# Tuning a minibinder against a Myxococcia cysteine-rich protein

The target is a Dickkopf N-terminal cysteine-rich domain-containing protein from Myxococcia, possibly just one domain of it.

Target sequence: MATAHRPHRESPLRGALLRAAVALSLAGCTAPARPLGEECLYNDDCVDGLLCAARRCRAICRDARDCPAGWKCAALAQGGRSVCVETDHPAFCQYHSQCPPPQACGYDGLCRYPCREARDCGDFHSALRCDLDAGVCLWPQESAGAAP

Starting binder, 94 residues: GDDDEEDAKEFREFIRENPKQVREILKNSLEAREFLKELLRKNPDKYEDILEDLFVNGVMDIDELYNLIDIVAFSGKGSPELKRLLYRVLKKYQ

Computed backbone of the complex, before any changes:
Amino acid sequence: MATAHRPHRESPLRGALLRAAVALSLAGCTAPARPLGEECLYNDDCVDGLLCAARRCRAICRDARDCPAGWKCAALAQGGRSVCVETDHPAFCQYHSQCPPPQACGYDGLCRYPCREARDCGDFHSALRCDLDAGVCLWPQESAGAAP
Amino acid sequence: GDDDEEDAKEFREFIRENPKQVREILKNSLEAREFLKELLRKNPDKYEDILEDLFVNGVMDIDELYNLIDIVAFSGKGSPELKRLLYRVLKKYQ
């Protein structure tokens, strides 16, 4: 039997992709669906009835009555569906025009106040801090990587 | 280095040739997601085009790309340079 001879290693990512395809073929193994509040990339990561919005699995709603007390039913940027978010959660967006002035669509798909220097955010709220790299005002916990 | 650049080139070709397969693998394999996240973290200057190829070829829509960028830039130990690069790429789709 001739041994296969390869001049280059397969990319780690390509190798991972090929291994995943084989595993799916043999066992049908998929990652368990993620419950409410868990980190996600795709809508299908989440258990039925949830959508992946702002990197978390969130409950679908028609209006605020479908959401816990103190929460609101926020429309997703692509339209047609809404999810429960906390009352102070930023609005979802794809474009600046979807955000009420003076907000602009942040690079995380949320409407945020723009800033060019540290002091700009205090005009909107004293606790906000300018993320100079992103050019938007964030709450301190968001700067540490927490989802809003 | 040279291995990372070759890996990025090969992955971009794989996306372009097999976009539906790449989408299914990323949806179903945590291992593939981890390699994608690490690829983006290691040399962000070389992988800007990967994010564009994921969007253009339909592997991810804009909301999924927002989720990926958010995960890579904030939940990992991403650098300020990575964060700026990823946000610059995302601006192309707003």
């Amino acid at each position: 039997m001739a041994t296969a001879h390869r001049p280059h290693r397969e990319s780690p990512l390509r190798g991972a992709l090929l291994r995943a395809a084989v595993a799916l073929s043999l066992a049908g193994c998929t990652a368990p669906a993620r419950p409410l509040g868990e980190e996600c990339l795709y809508n299908d990561d989440c258990v039925d009835g949830l959508l992946c919005a702002a990197r978390r699995c969130r409950a679908i709603c028609r209006d605020a009555r479908d959401c816990p007390a103190g929460w609101k039913c926020a429309a997703l940027a692509q339209g047609g569906r809404s999810v429960c978010v906390e009352t102070d959660h930023p609005a979802f967006c794809q474009y600046h025009s979807q955000c009420p002035p003076p907000q602009a669509c942040g690079y995380d798909g949320l409407c945020r106040y723009p800033c060019r220097e540290a002091r700009d955010c205090g005009d909107f709220h004293s606790a906000l801090r300018c993320d100079l790299d992103a050019g938007v005002c964030l709450w301190p916990q968001e700067s540490a990587g927490a989802a809003p | 280095g040279d291995d990372d650049e070759e890996d990025a080139k090969e992955f971009r070709e794989f996306i372009r040739e097999n976009p539906k397969q790449v989408r299914e693998i990323l949806k179903n394999s945590l291992e593939a997601r981890e390699f994608l996240k690490e690829l983006l973290r290691k040399n962000p200057d070389k992988y800007e085009d990967i994010l564009e190829d994921l969007f253009v070829n339909g592997v991810m829509d804009i909301d999924e790309l927002y989720n990926l960028i958010d995960i890579v830039a904030f939940s990992g130990k991403g650098s300020p340079e990575l964060k700026r690069l990823l946000y610059r790429v995302l601006k192309k789709y707003q």

The site spans a hydrophobic target helix around Leu17, a patch formed by Leu41, Tyr42, Asp44, Asp45 and Arg55, and loops carrying Gln78, Gln94, Tyr107 and Asp108. All structures and effects here are computed: a model's assessment of the interface, not an assay, decides each outcome.

## 1. Ile71Val + Tyr87Trp + Gln94Leu

Binder Ile71 rests on target Glu39 and Arg55, and binder Tyr87 on target Tyr107. The binder's Gln94 only grazes the target.

This form is predicted to grip far less tightly, and no reliable pose emerges. A smaller residue at 71 or a bulkier ring at 87 could spoil the fit, but the swaps cannot be separated here.

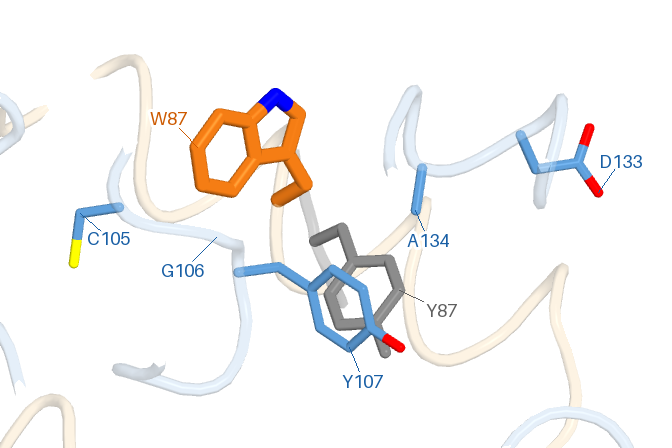
Tyr87Trp near target Tyr107 and Asp133, with the old side chain gray, the new one orange and target residues blue. Each close-up shows one of several predicted models, with close polar atoms joined by dashes; only those that persist from model to model count as bonds in the text.

## 2. Tyr66Arg

Binder Tyr66 lies against target Asp108 and Gly109.

Swapped into the starting design, arginine boosts predicted binding. It keeps the Gly109 contact and hydrogen-bonds to the backbone of target Cys93, while binder Asp63 gains a bond to target Gln78. A long hydrogen-bond donor probably suits these exposed backbone groups. This becomes the best design so far.

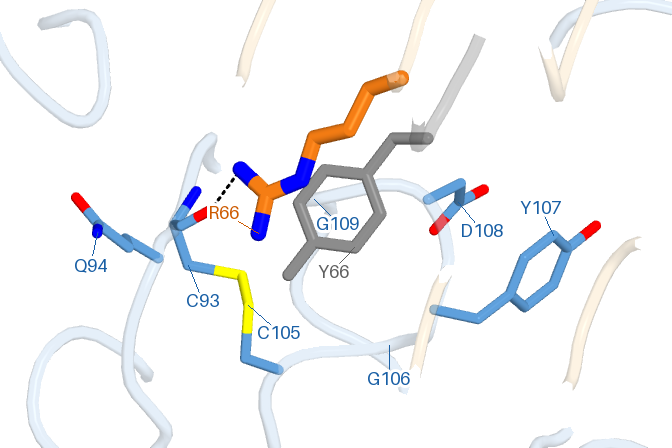
Tyr66Arg with target Cys93, Asp108 and Gly109.

## 3. Glu64Met

Binder Glu64 packs against target Tyr42.

The Glu64Met variant loses much of its predicted affinity and has no trustworthy pose. Methionine could also pack on a ring, so the carboxylate may matter, though the contacts do not show how.

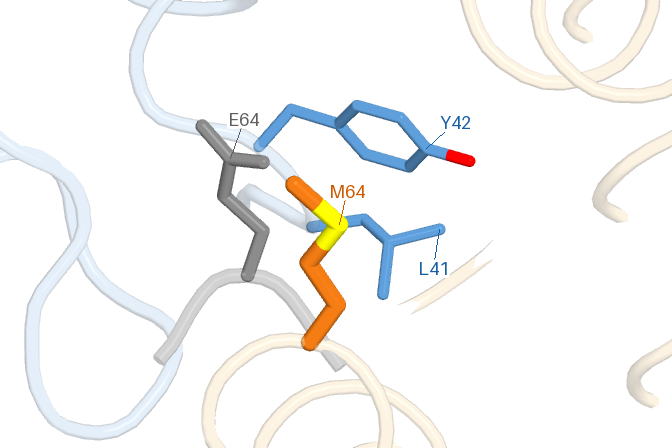
Glu64Met beside target Leu41 and Tyr42.

## 4. Ile25Leu

Binder Ile25 touches target Leu24.

The Ile25Leu form is predicted to grip about as tightly. Leucine only brushes target Ala21 and Leu24, suggesting that precise shape matters little here. Ile25 stays.

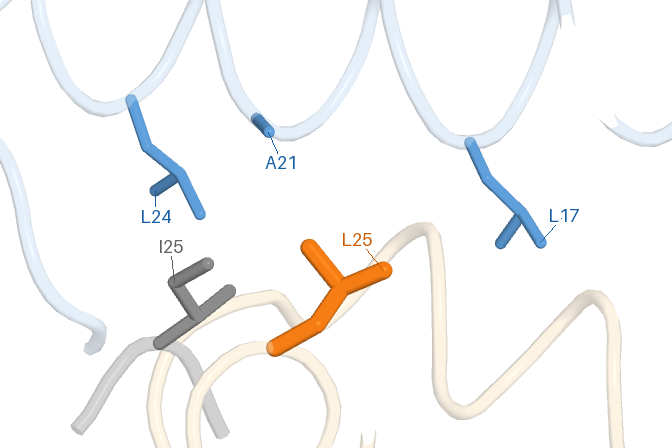
Ile25Leu facing target Leu17, Ala21 and Leu24.

## 5. Arg66Thr + Leu86Val + Leu90Met

Binder Arg66 bonds to the target's Cys93 backbone. Binder Leu86 packs on target Tyr107, which Leu90 hardly reaches.

Together, the swaps impair modelled binding. Val86 and Met90 both contact Tyr107, but Thr66 rests on target Asp108 without the backbone bond. Its short reach is a plausible, unisolated cause.

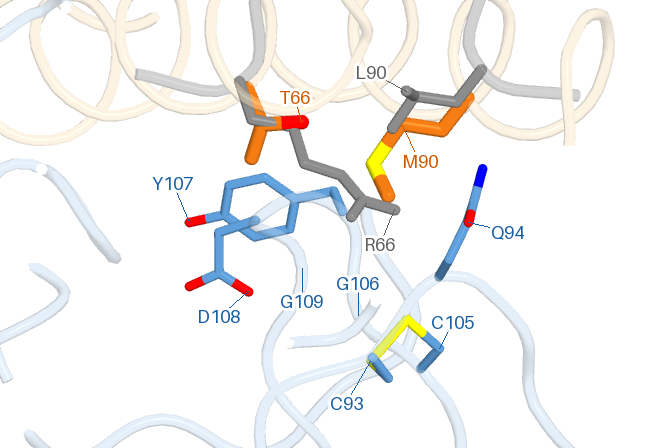
Arg66Thr and Leu90Met around target Cys93, Tyr107 and Asp108.

## 6. Asp63Gln

Binder Asp63 hydrogen-bonds to target Gln78.

The Asp63Gln variant roughly keeps its predicted affinity. Gln63 makes no lasting contact, but binder Phe35 gains packing on target Leu13, and binder Lys37 pairs with target Glu39. These may offset the lost bond. Asp63 stays.

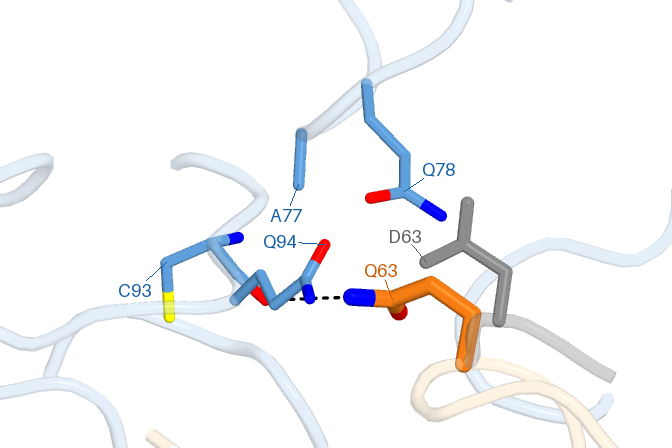
Asp63Gln near target Ala77 and Gln78.

## 7. Glu31Asn + Arg66Leu + Tyr93Phe

Binder Glu31 skims target Ala23, Arg66 contacts target Cys93 and Gly109, and the binder's Tyr93 has no regular partner.

This form is predicted to grip less tightly, with no dependable pose. Leucine's side chain cannot replace arginine's hydrogen bond, although the other swaps may contribute.

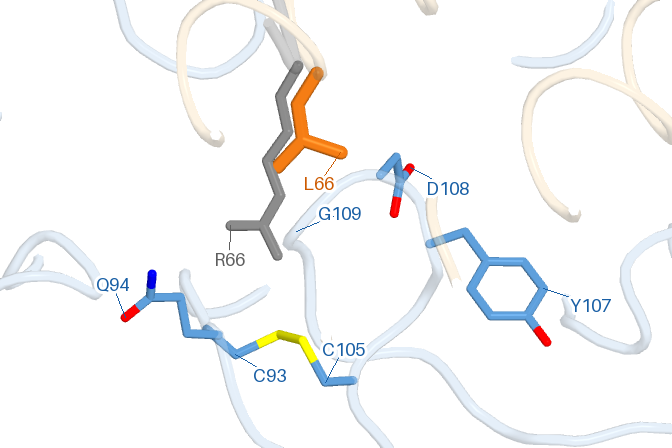
Arg66Leu with target Cys93 and Gly109.

## 8. Phe55Tyr + Asp61Asn + Phe74Trp

Binder Phe74 touches target Gly145, while Phe55 and Asp61 make no consistent contact.

Swapped in together, they boost predicted binding. Trp74 packs on target Arg55 and Glu142, while Tyr55 and Asn61 stay clear of the target. Indole's broad face suits arginine, which could explain the gain, though removing Asp61's charge might also help. Binder Arg66 now bonds to the backbone of target Tyr107 instead of Cys93. All three swaps carry forward.

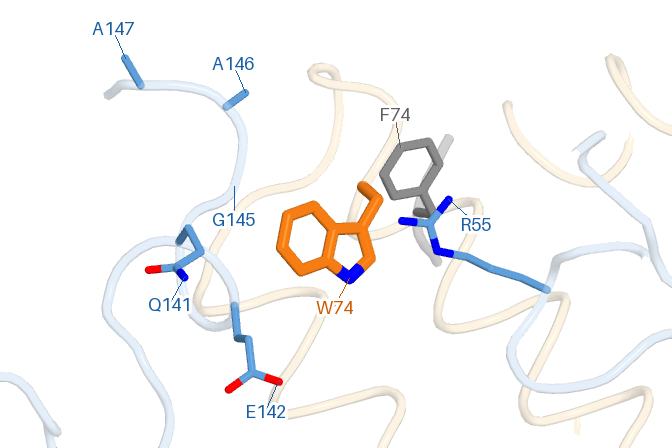
Phe74Trp among target Arg55, Glu142 and Gly145.

## 9. Ile71Val

Binder Ile71 now packs on target Glu39, Leu41 and Arg55.

The Ile71Val variant loses predicted affinity. Valine retains Glu39 and Arg55 but misses Leu41, so isoleucine's extra carbon probably completes the hydrophobic fit. This may account for part of candidate 1's decline.

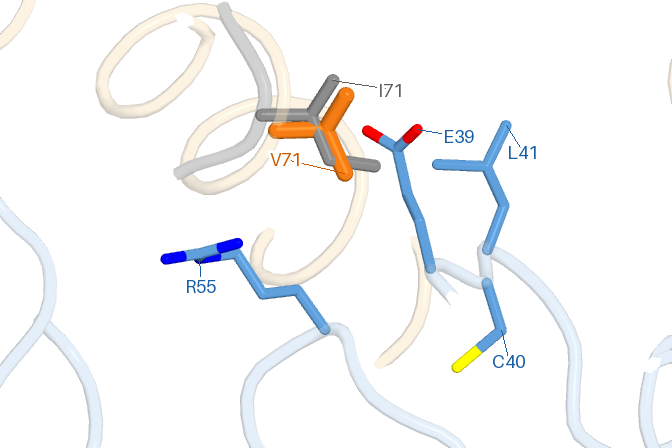
Ile71Val against target Glu39, Leu41 and Arg55.

## 10. Asn67Glu

Binder Asn67 packs on target Leu41 and Arg55 and hydrogen-bonds to the backbone of both.

The Asn67Glu form is predicted to grip far less tightly, and the model finds no convincing pose. Asparagine's amide both donates and accepts hydrogen bonds. Glutamate is longer, charged and normally only accepts, so it likely cannot fit this backbone-lined spot.

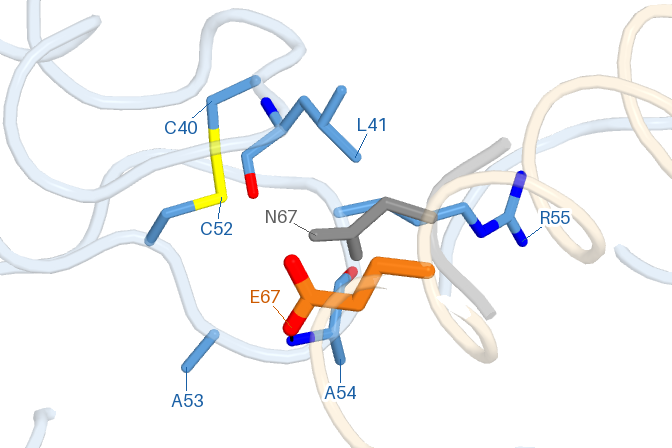
Asn67Glu with target Leu41, Cys52 and Arg55.

## 11. Arg23Tyr

Binder Arg23 leans on target Tyr42.

In the best design so far, tyrosine impairs computed binding. It still touches Tyr42, but binder Leu26 no longer does, and binder Glu10 loses its salt bridge to target Arg14. The rigid ring may displace its neighbours where flexible arginine accommodates them.

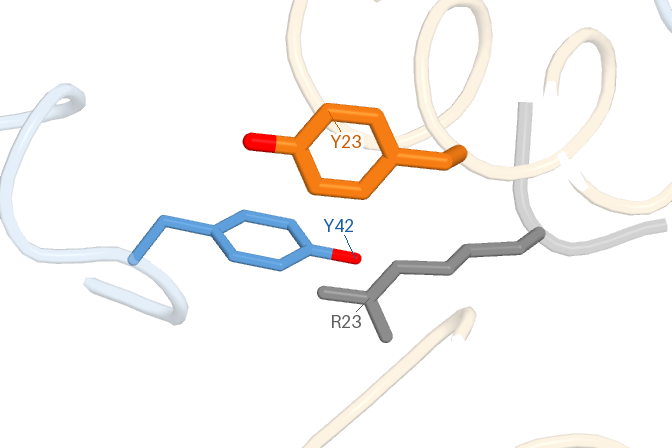
Arg23Tyr beside target Tyr42.

## 12. Leu39Ile + Arg66Tyr + Pro80Met

Binder Leu39 has no stable target contact. Arg66 bonds to the target's Tyr107 backbone and packs on Asp108 and Gly109, while binder Pro80 just grazes target Ser143.

This variant gains predicted affinity, and the pose shifts. Tyr66 packs on target Ala77 and Phe92 and bonds to the Asp108 backbone. Met80 lies against target Asp108 and Ala134, while Ile39 remains uninvolved. Binder residues 61–63 settle onto the target's Leu76–Gln78 loop.

Arginine outdid tyrosine in candidate 2, so the better choice seems to depend on the surroundings: here tyrosine finds both hydrophobic partners and a backbone bond. No swap earns sole credit, and all three carry forward.

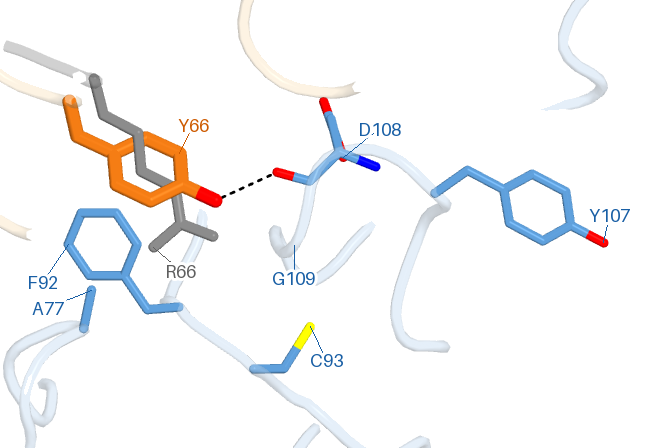
Arg66Tyr among target Ala77, Phe92 and Asp108.

## 13. Ile62Gly + Arg84Met + Lys91Leu

Binder Ile62 packs on target Ala77 and Gln78, with a backbone bond to the latter. Binder Arg84 rests on target Tyr107 and Asp108, and Lys91 has no steady partner.

This form is predicted to grip far less tightly and lacks a credible pose. Glycine removes packing and can loosen a helix, while Met84 removes a positive charge near Asp108. Either could contribute.

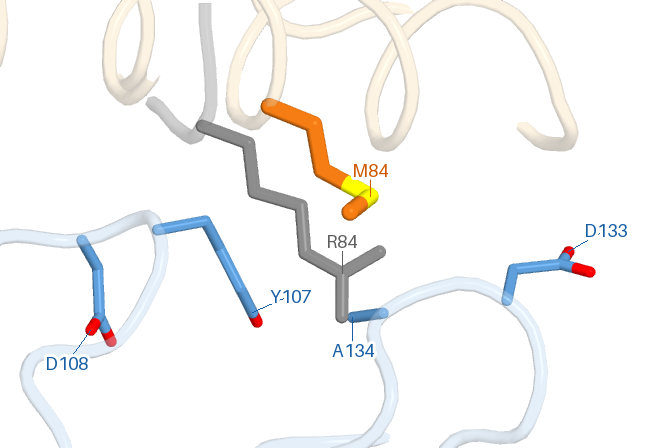
Arg84Met near target Tyr107 and Asp108.

## 14. Arg33Gly

Binder Arg33 packs on target Leu41 and Tyr42 and forms a salt bridge with Asp45, but sits near the like-charged target Arg34.

Swapping in glycine severely impairs predicted binding. Gly33 holds no target contact, and binder Arg23 also leaves Tyr42. Arginine's packing and ion pair apparently outweigh any repulsion, and glycine may also weaken the helix.

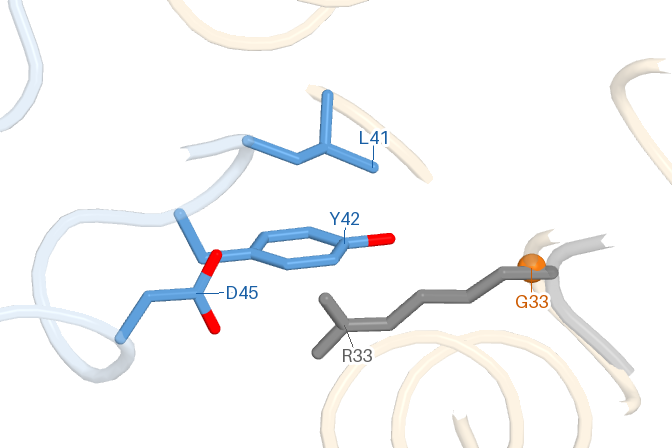
Arg33Gly opposite target Leu41, Tyr42 and Asp45.

## 15. Ile62Val + Asp63Gln + Trp74Phe

Binder Ile62 and Asp63 hold the target's Leu76–Gln78 loop through packing and bonds to its backbone. Binder Trp74 now touches target Pro148.

This variant loses predicted affinity. Val62 loses contact, Gln63 only brushes target Cys52–Ala54, and Phe74 rests on target Arg55. Releasing the loop is a likely cause. Asp63Gln was neutral before the pose shifted and may cost more now, but it is not isolated here.

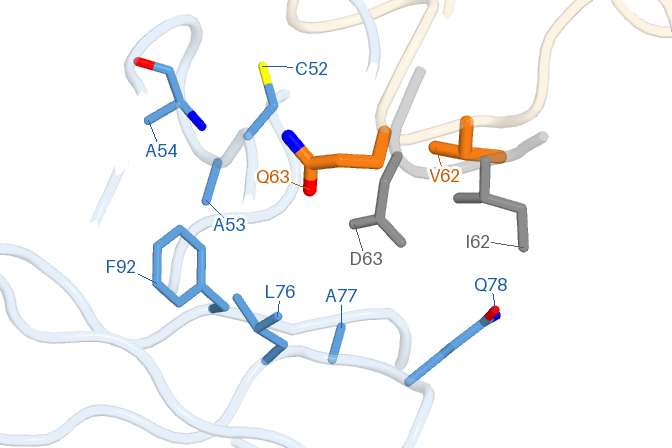
Asp63Gln and Ile62Val near target Leu76, Ala77 and Gln78.

## 16. Glu6Leu + Leu30Gln + Lys77Leu

Binder Glu6 packs on target Arg9, and Leu30 skims target Arg34. Binder Lys77 forms a salt bridge with target Asp131 and a backbone bond with Glu142.

This form is predicted to grip far less tightly. Gln30 gains a hydrogen bond to Arg34, but Leu6 loses contact and Leu77 merely grazes target Gly145. Removing charges that complement the target probably costs more than the new bond returns.

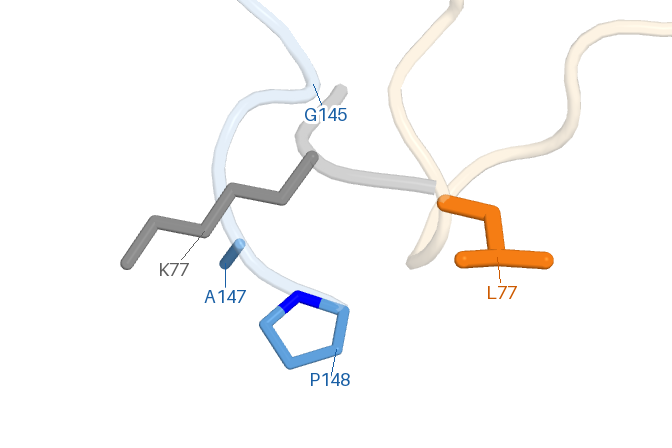
Lys77Leu near target Gly145, Ala147 and Pro148, with the old binder laid onto the new pose.

## What the target wants

Candidate 12 is the best overall, with a confidently modelled interface and far stronger predicted binding than the start. It carries Leu39Ile + Phe55Tyr + Asp61Asn + Phe74Trp + Pro80Met, with tyrosine restored at 66.

Final binder: GDDDEEDAKEFREFIRENPKQVREILKNSLEAREFLKEILRKNPDKYEDILEDLYVNGVMNIDELYNLIDIVAWSGKGSMELKRLLYRVLKKYQ

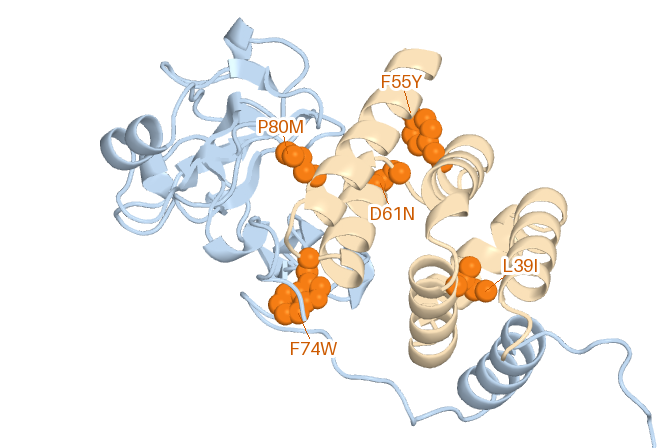
The final complex, with the target pale blue, the binder pale orange and side chains that differ from the start as orange spheres.

The predictions most clearly favor preserving the binder residues around target Leu41, Tyr42 and Arg55. Position 67 wants a compact amide for backbone bonds, 71 wants isoleucine's full reach, and 33 wants arginine to pair with target Asp45. Glu64 and Arg23 are preferred against target Tyr42.

At binder position 66, the predictions favor a large side chain able to hydrogen-bond to the target backbone. Grouped swaps give weaker support for Ile62 and Asp63 on the target's Gln78 loop, bulky Trp74 and Met80, and the charges of Glu6, Lys77 and Arg84. Position 25 tolerates either isoleucine or leucine.

The predictions argue against shortening side chains that pack on the target, putting glycine at interface helix positions, placing a carboxylate at 67, or trading charged contact residues for hydrophobic ones.